The nanobody covered a mixed surface on its target, a bacterial RNA-binding protein: a hydrophobic patch on the strands, bordered by the N-terminal segment and by acidic loops and helices.

Target sequence: MNANFLEGTFQLRSDYIPLCDLLKICDIAETGGEAGLLIIDGEVMVDGEVELRKRAKIRAGQVVSGDGFRIHIAPAP

Starting nanobody: QVQLVETGGGLVQPGGSLRLSCTASGFTIYKKNMNWVRQAPGKGLEWLSLISGRIGSISYADSVKGRFTISRDNAKNTLYLQMNSLQPDDTAVYFCARRNFLLRRSGNFGFSHWGQGTQVTVSS

Modelled complex:
Amino acid sequence: MNANFLEGTFQLRSDYIPLCDLLKICDIAETGGEAGLLIIDGEVMVDGEVELRKRAKIRAGQVVSGDGFRIHIAPAP
Amino acid sequence: QVQLVETGGGLVQPGGSLRLSCTASGFTIYKKNMNWVRQAPGKGLEWLSLISGRIGSISYADSVKGRFTISRDNAKNTLYLQMNSLQPDDTAVYFCARRNFLLRRSGNFGFSHWGQGTQVTVSS
């Protein structure tokens, strides 16, 4: 199976977004429960380091990544 | 109930074109990361293309880049694959599919929902 890779930019609406909400709104997870499972299982990295906190605050300039996705975080307009 | 229905397959001569459609029900297609995949006779699944609803990316496998174009019509809740310059090795059953990244971890290619497929045959 070749690697299909979802890479793009998410523009914040305010100062931050909780990690689990980001995964859900970007359709990396279909539900909050699935987002949580990905996070607690160590499948999600923030700026190259595993993040285990489901409610971690994700801010402009950060990169959220995992197997098959990479999301660059842009500031609110 | 989530359903995906592919149409538009058929017999076409080498060099020809076809447009495949995938009509979704039970969810809003433009809010999901949607894919086209195919399976040639006796072969495994081959990923072809992705369109993201929220991240704004489109990507293609190298084997189809420049020949195939993914698109969608939000009003009709329908995903499309325009296929040009078709060759005999494009002969396959074509599916549209949603990816679930949790399922990708389990080794099932990460596709949680897909349709019945539509046959494309490229032959003189």

Every structure and outcome here came from prediction, and none was measured at the bench. Numbering is sequential along each chain and follows no antibody scheme. Each candidate was compared with the parent sequence, the best design up to that point.

## Positions 30 and 105

Y30S/R105Y came out ahead in the prediction and became the parent sequence. In CDR3, Arg105 had formed salt bridges with target Asp41 and Glu43, whereas tyrosine found no lasting partner, nor did either residue at CDR1 position 30. Elsewhere, binder Asp62 and His113 gained hydrogen bonds to target Asn2 and Glu30, respectively. The local contacts did not explain the gain.

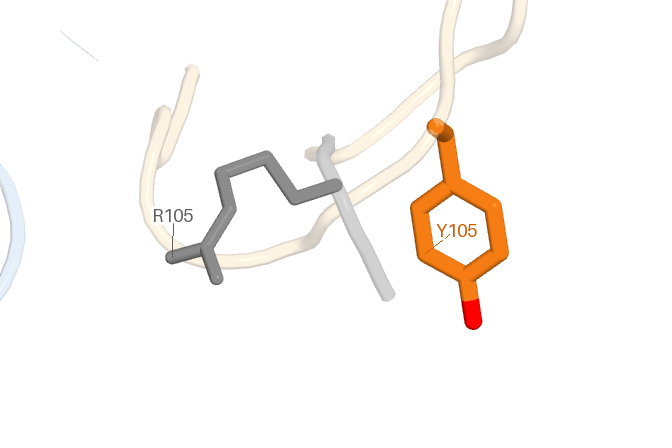
R105Y, with the old binder overlaid on the new pose, the old side chain gray and the new orange; target residues, otherwise blue, are too distant to appear. Dashes in these pictures mark polar contacts in a single prediction; the description keeps to bonds found in a majority of the models.

## Positions 33 and 102

N33T/L102G was strongly disfavored by the calculation. Asn33 in CDR1 had rested against target Leu6 and hydrogen-bonded to the backbone of Cys26 and Asp27, while Leu102 in CDR3 lay on the target's helical Glu34 and Leu38. The candidate could not be placed reliably, and disturbing either site might have been responsible.

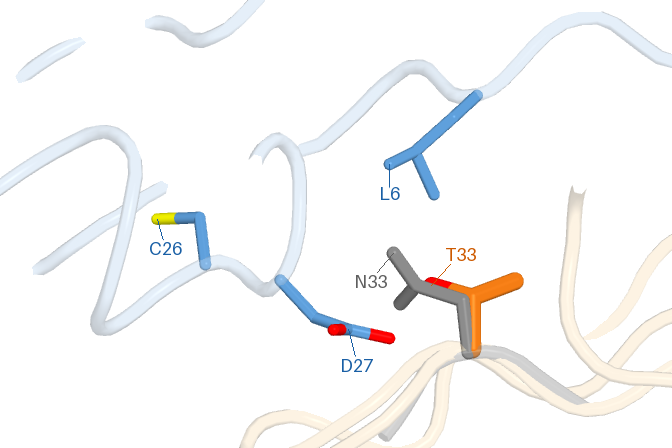
N33T overlaid on the parent's pose, beside target Leu6, Cys26 and Asp27.

## Positions 98 and 106

R98S/S106Q was predicted to weaken binding greatly. Arg98 in CDR3 had paired with target Asp27 and Glu30, while binder Ser106 had no steady contact. No dependable pose emerged. Removing a positive charge from this acidic loop seemed the likelier cause, though the changes were not separated.

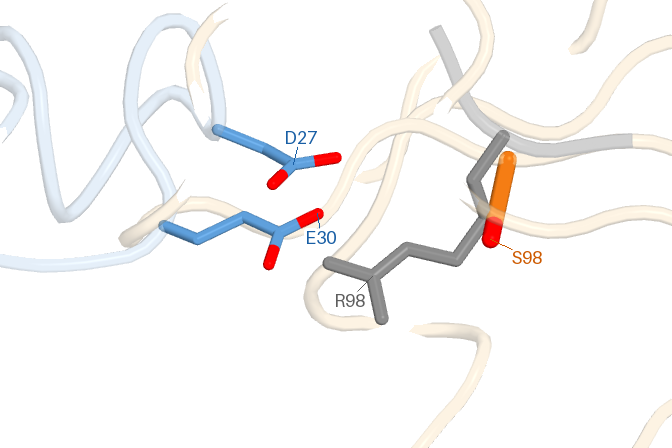
R98S overlaid on the parent's pose, with target Asp27 and Glu30.

## Positions 54 and 111

R54G/F111T fell far behind in the prediction. Arg54 in CDR2 had leaned on target Ile25, and Phe111 in CDR3 only grazed target Asn4. Losing two large side chains may have cost packing or loop support, but the pose was too uncertain to tell.

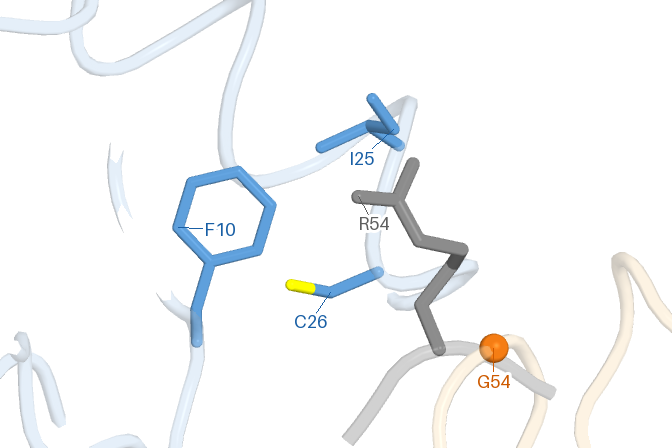
R54G overlaid on the parent's pose, near target Phe10, Ile25 and Cys26.

## Positions 33 and 100

N33T/N100R was expected to be a much weaker binder. Asn100 in CDR3 had only brushed target Glu34, and although arginine might suit that acidic neighbor, no convincing complex resulted. Suspicion fell on the repeated loss of binder Asn33 and its hydrogen bonds.

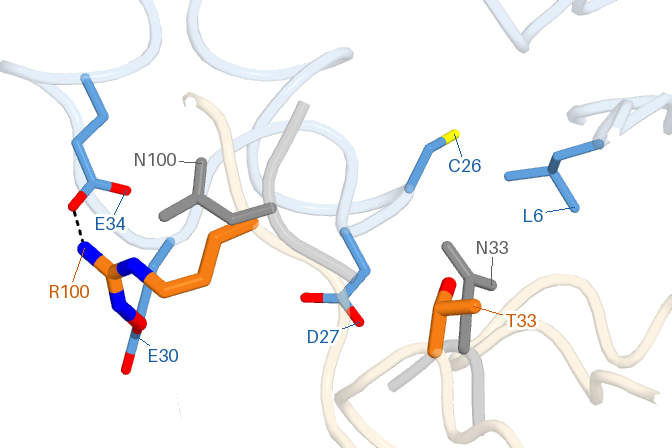
N33T/N100R with target Leu6, Cys26, Asp27, Glu30 and Glu34.

## Position 33

N33S, on its own, was heavily disfavored by the calculation. The pose again became unreliable, this time through that position alone. Serine can hydrogen-bond, but it was probably too short to replace the asparagine amide against the backbone of target Cys26 and Asp27.

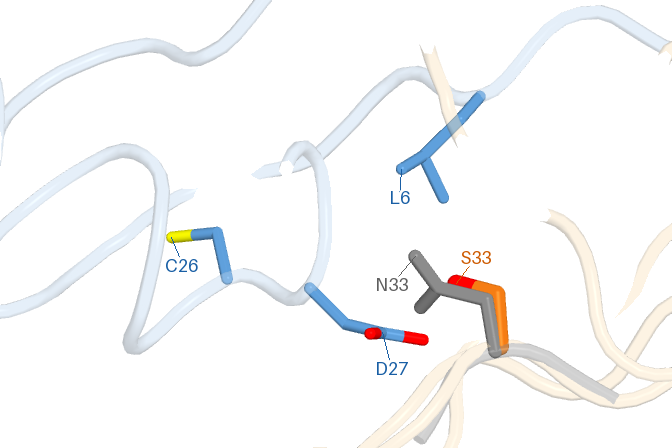
N33S overlaid on the parent's pose, facing target Leu6, Cys26 and Asp27.

## Position 52

S52G was predicted to strengthen binding and was carried forward. Serine and glycine at this CDR2 position both just skimmed target Leu6. Some contacts elsewhere disappeared, including binder Ile55 against target Cys26 and the salt bridge from binder Arg98 to target Glu30. The contacts offered no explanation, though glycine may have let the loop settle more comfortably.

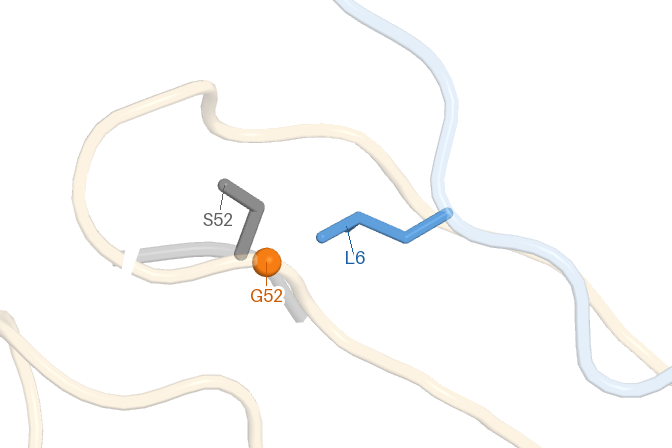
S52G beside target Leu6.

## Positions 99 and 111

The calculation favored R99Q/F111L, and both CDR3 changes were kept. Arg99 had hydrogen-bonded to the backbone of target Asn4, and glutamine bonded to that residue too, a natural partner for an amide. Leu111 stayed as marginal as phenylalanine had been. Binder Arg98 and Asn100 gained contacts with target Glu30 and binder Ile55 regained target Cys26, while binder Lys32 lost its salt bridge to target Asp27. Neither change could be credited alone.

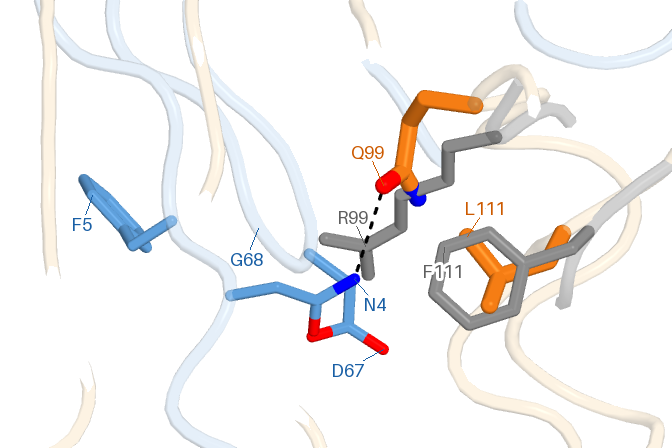
R99Q/F111L with target Asn4, Phe5, Asp67 and Gly68.

## Positions 52 and 101

G52N/F101D was expected to hurt badly. Phe101 in CDR3 had nestled among target Leu6, Ile28, Gly68 and Phe69, where aspartate would put a charge in largely nonpolar surroundings. That plausibly explained the lack of a trustworthy pose, although asparagine might also have crowded CDR2.

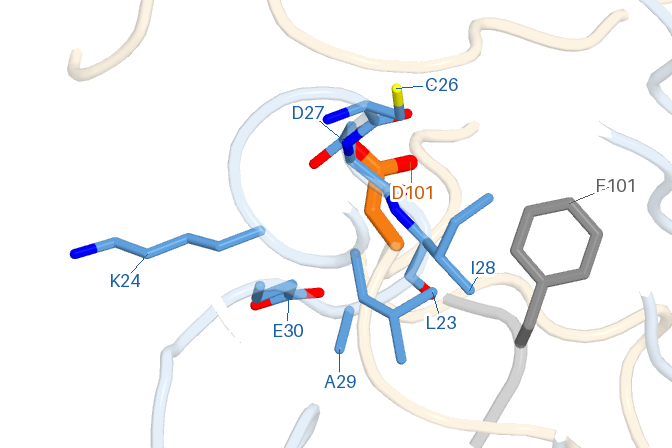
F101D overlaid on the parent's pose, near target Cys26, Asp27, Ile28 and Ala29.

## Positions 54 and 105

R54Y/Y105R was expected to be a stronger binder and became the parent sequence. Binder Arg54 had lain on target Phe10 and Ile25, close to the like charge of Arg13. Tyrosine kept that packing and hydrogen-bonded to Arg13. Binder Tyr105 had hardly reached target Asp67, and the restored arginine recovered its salt bridges to Asp41 and Glu43. Both changes made electrostatic sense, but their shares remained unresolved.

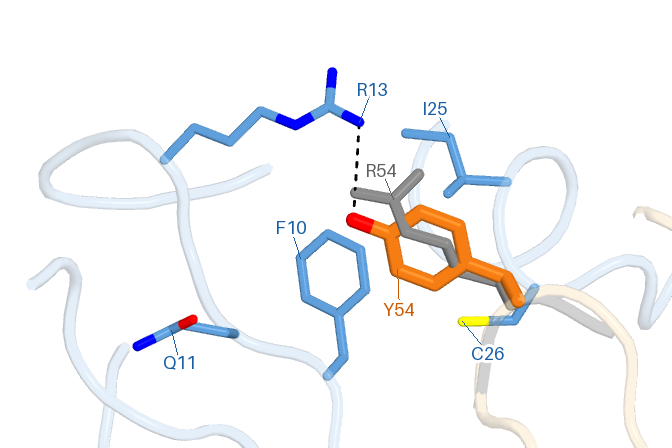
R54Y among target Phe10, Arg13 and Ile25.

## Positions 32 and 104

K32R/R104D came out far behind in the prediction. Arg104 in CDR3 had hydrogen-bonded to target Asn4, lain against Gly68 and formed a salt bridge with Asp67, which aspartate would probably repel. The change at binder Lys32, against target Asp27, was chemically milder, but without a credible pose it could not be cleared.

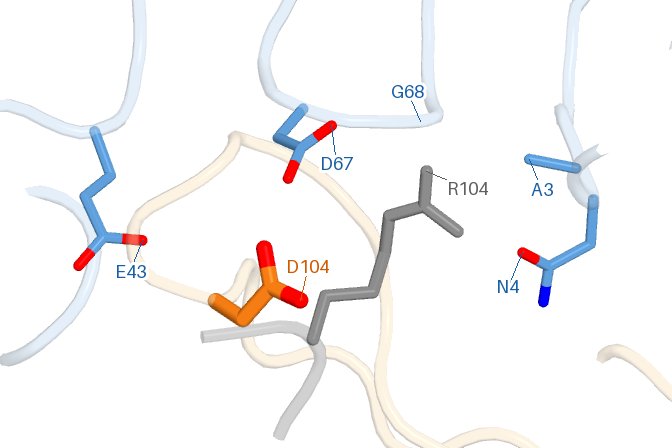
R104D overlaid on the parent's pose, with target Asn4, Asp67 and Gly68.

## Positions 54 and 100

Y54L/N100Y was predicted to weaken binding. Binder Leu54 still covered target Phe10 and Ile25 but could not hydrogen-bond to Arg13. Binder Tyr100 kept a hydrogen bond to target Glu34 and shifted its packing there from Glu30. The backbone bond between binder Phe101 and target Ile28 was among the losses elsewhere.

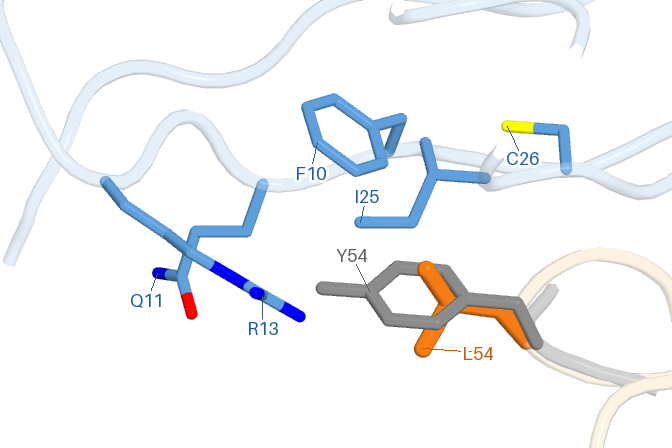
Y54L beside target Phe10, Arg13 and Ile25.

## Positions 54 and 100 again

Y54M/N100S came out level in the prediction, so the parent sequence stayed. Methionine also retained packing on target Phe10 and Ile25 without the Arg13 bond, and serine made no steady contact. The backbone bond to target Ile28 vanished here too, so these shared losses hardly explained the preceding setback. Tyrosine's bulk at 100 or leucine's shape at 54 seemed likelier.

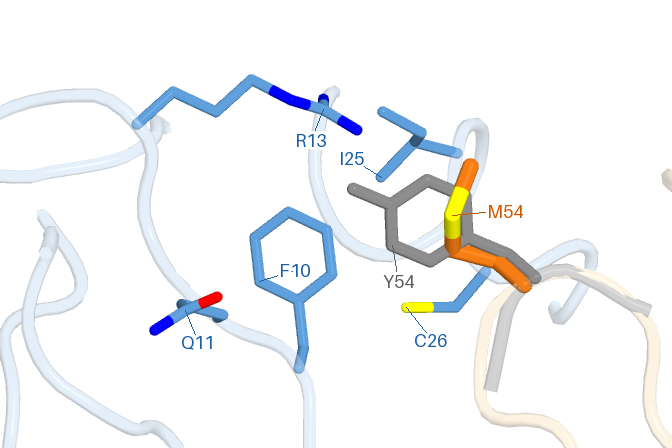
Y54M beside target Phe10, Arg13 and Ile25.

## Positions 101 and 102

The calculation sharply disfavored F101P/L102K. Of the phenylalanine's partners, proline kept only target Ile28, and it lacked the amide hydrogen to donate a backbone bond. Lysine at binder position 102 held target Leu38 and gained a salt bridge to Asp41, but gave up Glu34 and Leu37. The new charge pair apparently could not repay the lost packing.

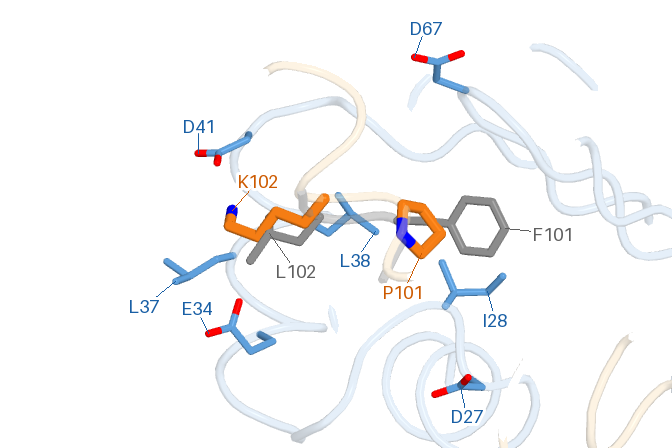
F101P/L102K with target Ile28, Glu34, Leu37, Leu38 and Asp41.

## Position 113

H113N was expected neither to help nor to hurt and was not kept. Asparagine turned a glancing CDR3 contact with target Glu30 into a hydrogen bond, which perhaps offered little over bonding to water.

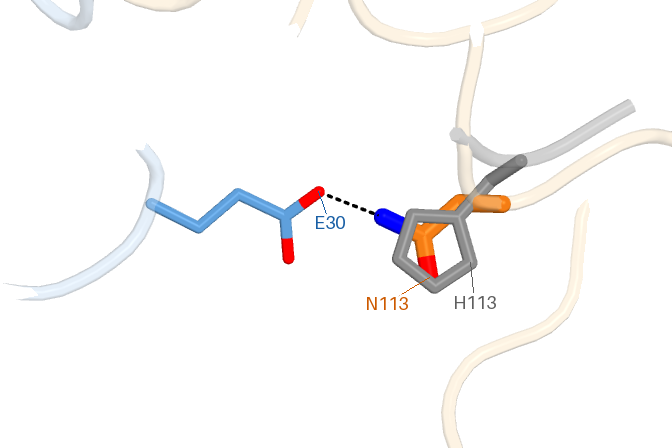
H113N next to target Glu30.

## Positions 33 and 57

N33T/S57A came out behind in the prediction. Binder Thr33 kept the bond from its own backbone to target Asp27, but lost asparagine's bonds to the target backbone and its packing on Leu6. In CDR2, alanine removed the hydroxyl that had bonded to the backbone of target Glu7. Either loss could have contributed, and the first matched the earlier results at 33.

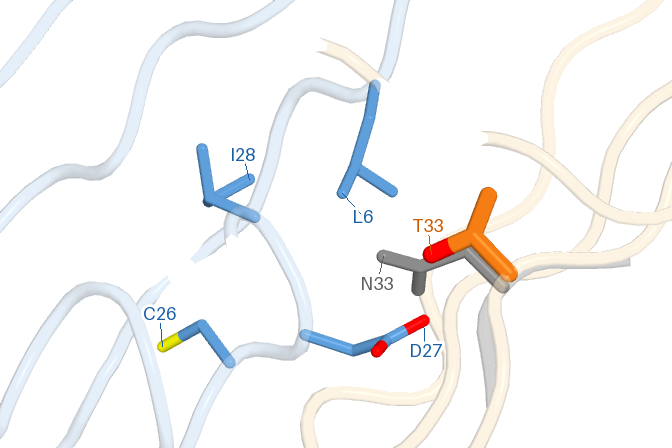
N33T with target Leu6, Cys26, Asp27 and Ile28.

## Positions 54 and 112

Y54V/S112K left predicted binding about the same and was not adopted. Valine touched target Phe10 but no longer Ile25 or Arg13. In CDR3, lysine replaced serine's hydrogen bond to target Glu30 with salt bridges to Glu30 and Glu34, while hydrogen bonds to target Asn4, Phe5 and Glu7 disappeared elsewhere. Gains and losses may have canceled.

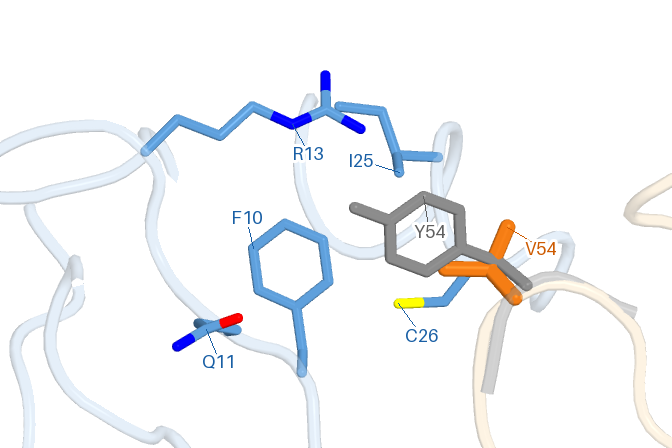
Y54V near target Phe10, Arg13 and Ile25.

## Position 59

The calculation was indifferent to S59T, and the parent sequence stood. Serine in CDR2 had hydrogen-bonded to the backbone of target Phe5, whereas threonine merely brushed Met1 and Phe5, suggesting that this bond was dispensable.

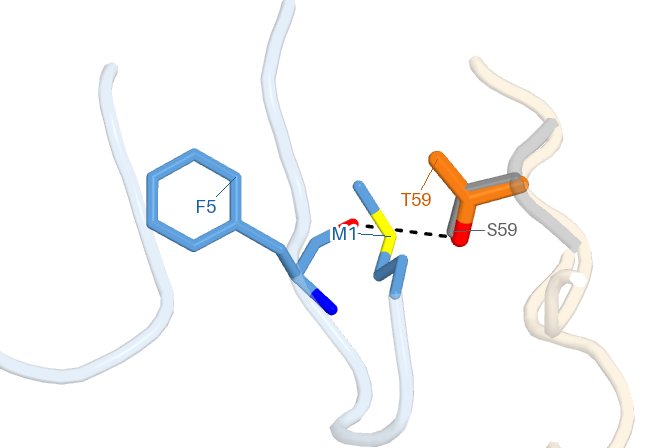
S59T beside target Met1 and Phe5.

## What the predictions favored

The best design was the R54Y/Y105R candidate, which came out far ahead of the start in the prediction. It differed from the start by Y30S/S52G/R54Y/R99Q/F111L, with arginine back at 105.

Final nanobody: QVQLVETGGGLVQPGGSLRLSCTASGFTISKKNMNWVRQAPGKGLEWLSLIGGYIGSISYADSVKGRFTISRDNAKNTLYLQMNSLQPDDTAVYFCARQNFLLRRSGNFGLSHWGQGTQVTVSS

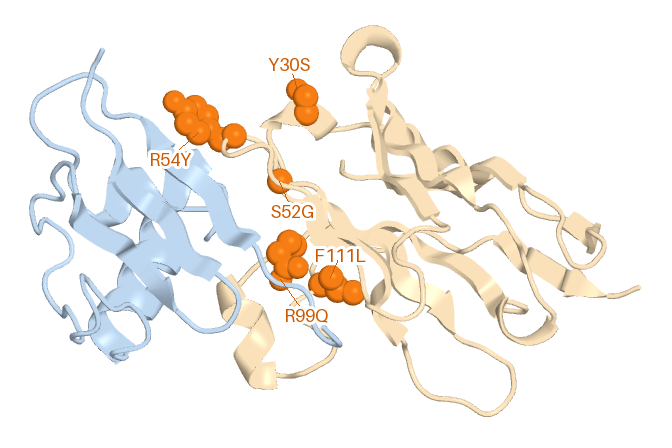
The final complex, with the target pale blue, the binder pale orange and side chains that differ from the start as orange spheres.

The predictions favored a hydrophobic center, with binder Phe101 among target Leu6, Ile28 and Phe69, Leu102 on the target helix, and Ile55, which was never varied, on the strands. Beside it they favored Asn33, whose amide reached the target backbone, and binder arginines at 98 and 104 facing target Asp27 and Asp67. Only the preferences for Asn33 and Gly52 were isolated by single changes, and the rest were inferred from pairs.

At the rim, binder position 54 appeared to suit an uncharged side chain able to pack on target Phe10, such as tyrosine or methionine, and Gln99 with Leu111 was favored near target Asn4. Binder positions 59, 105, 112 and 113 tolerated the alternatives tried. The predictions argued against shortening Asn33, stripping positive charge from 98 or 104, and trading the hydrophobic side chains at 101 and 102 for charged residues, proline or glycine.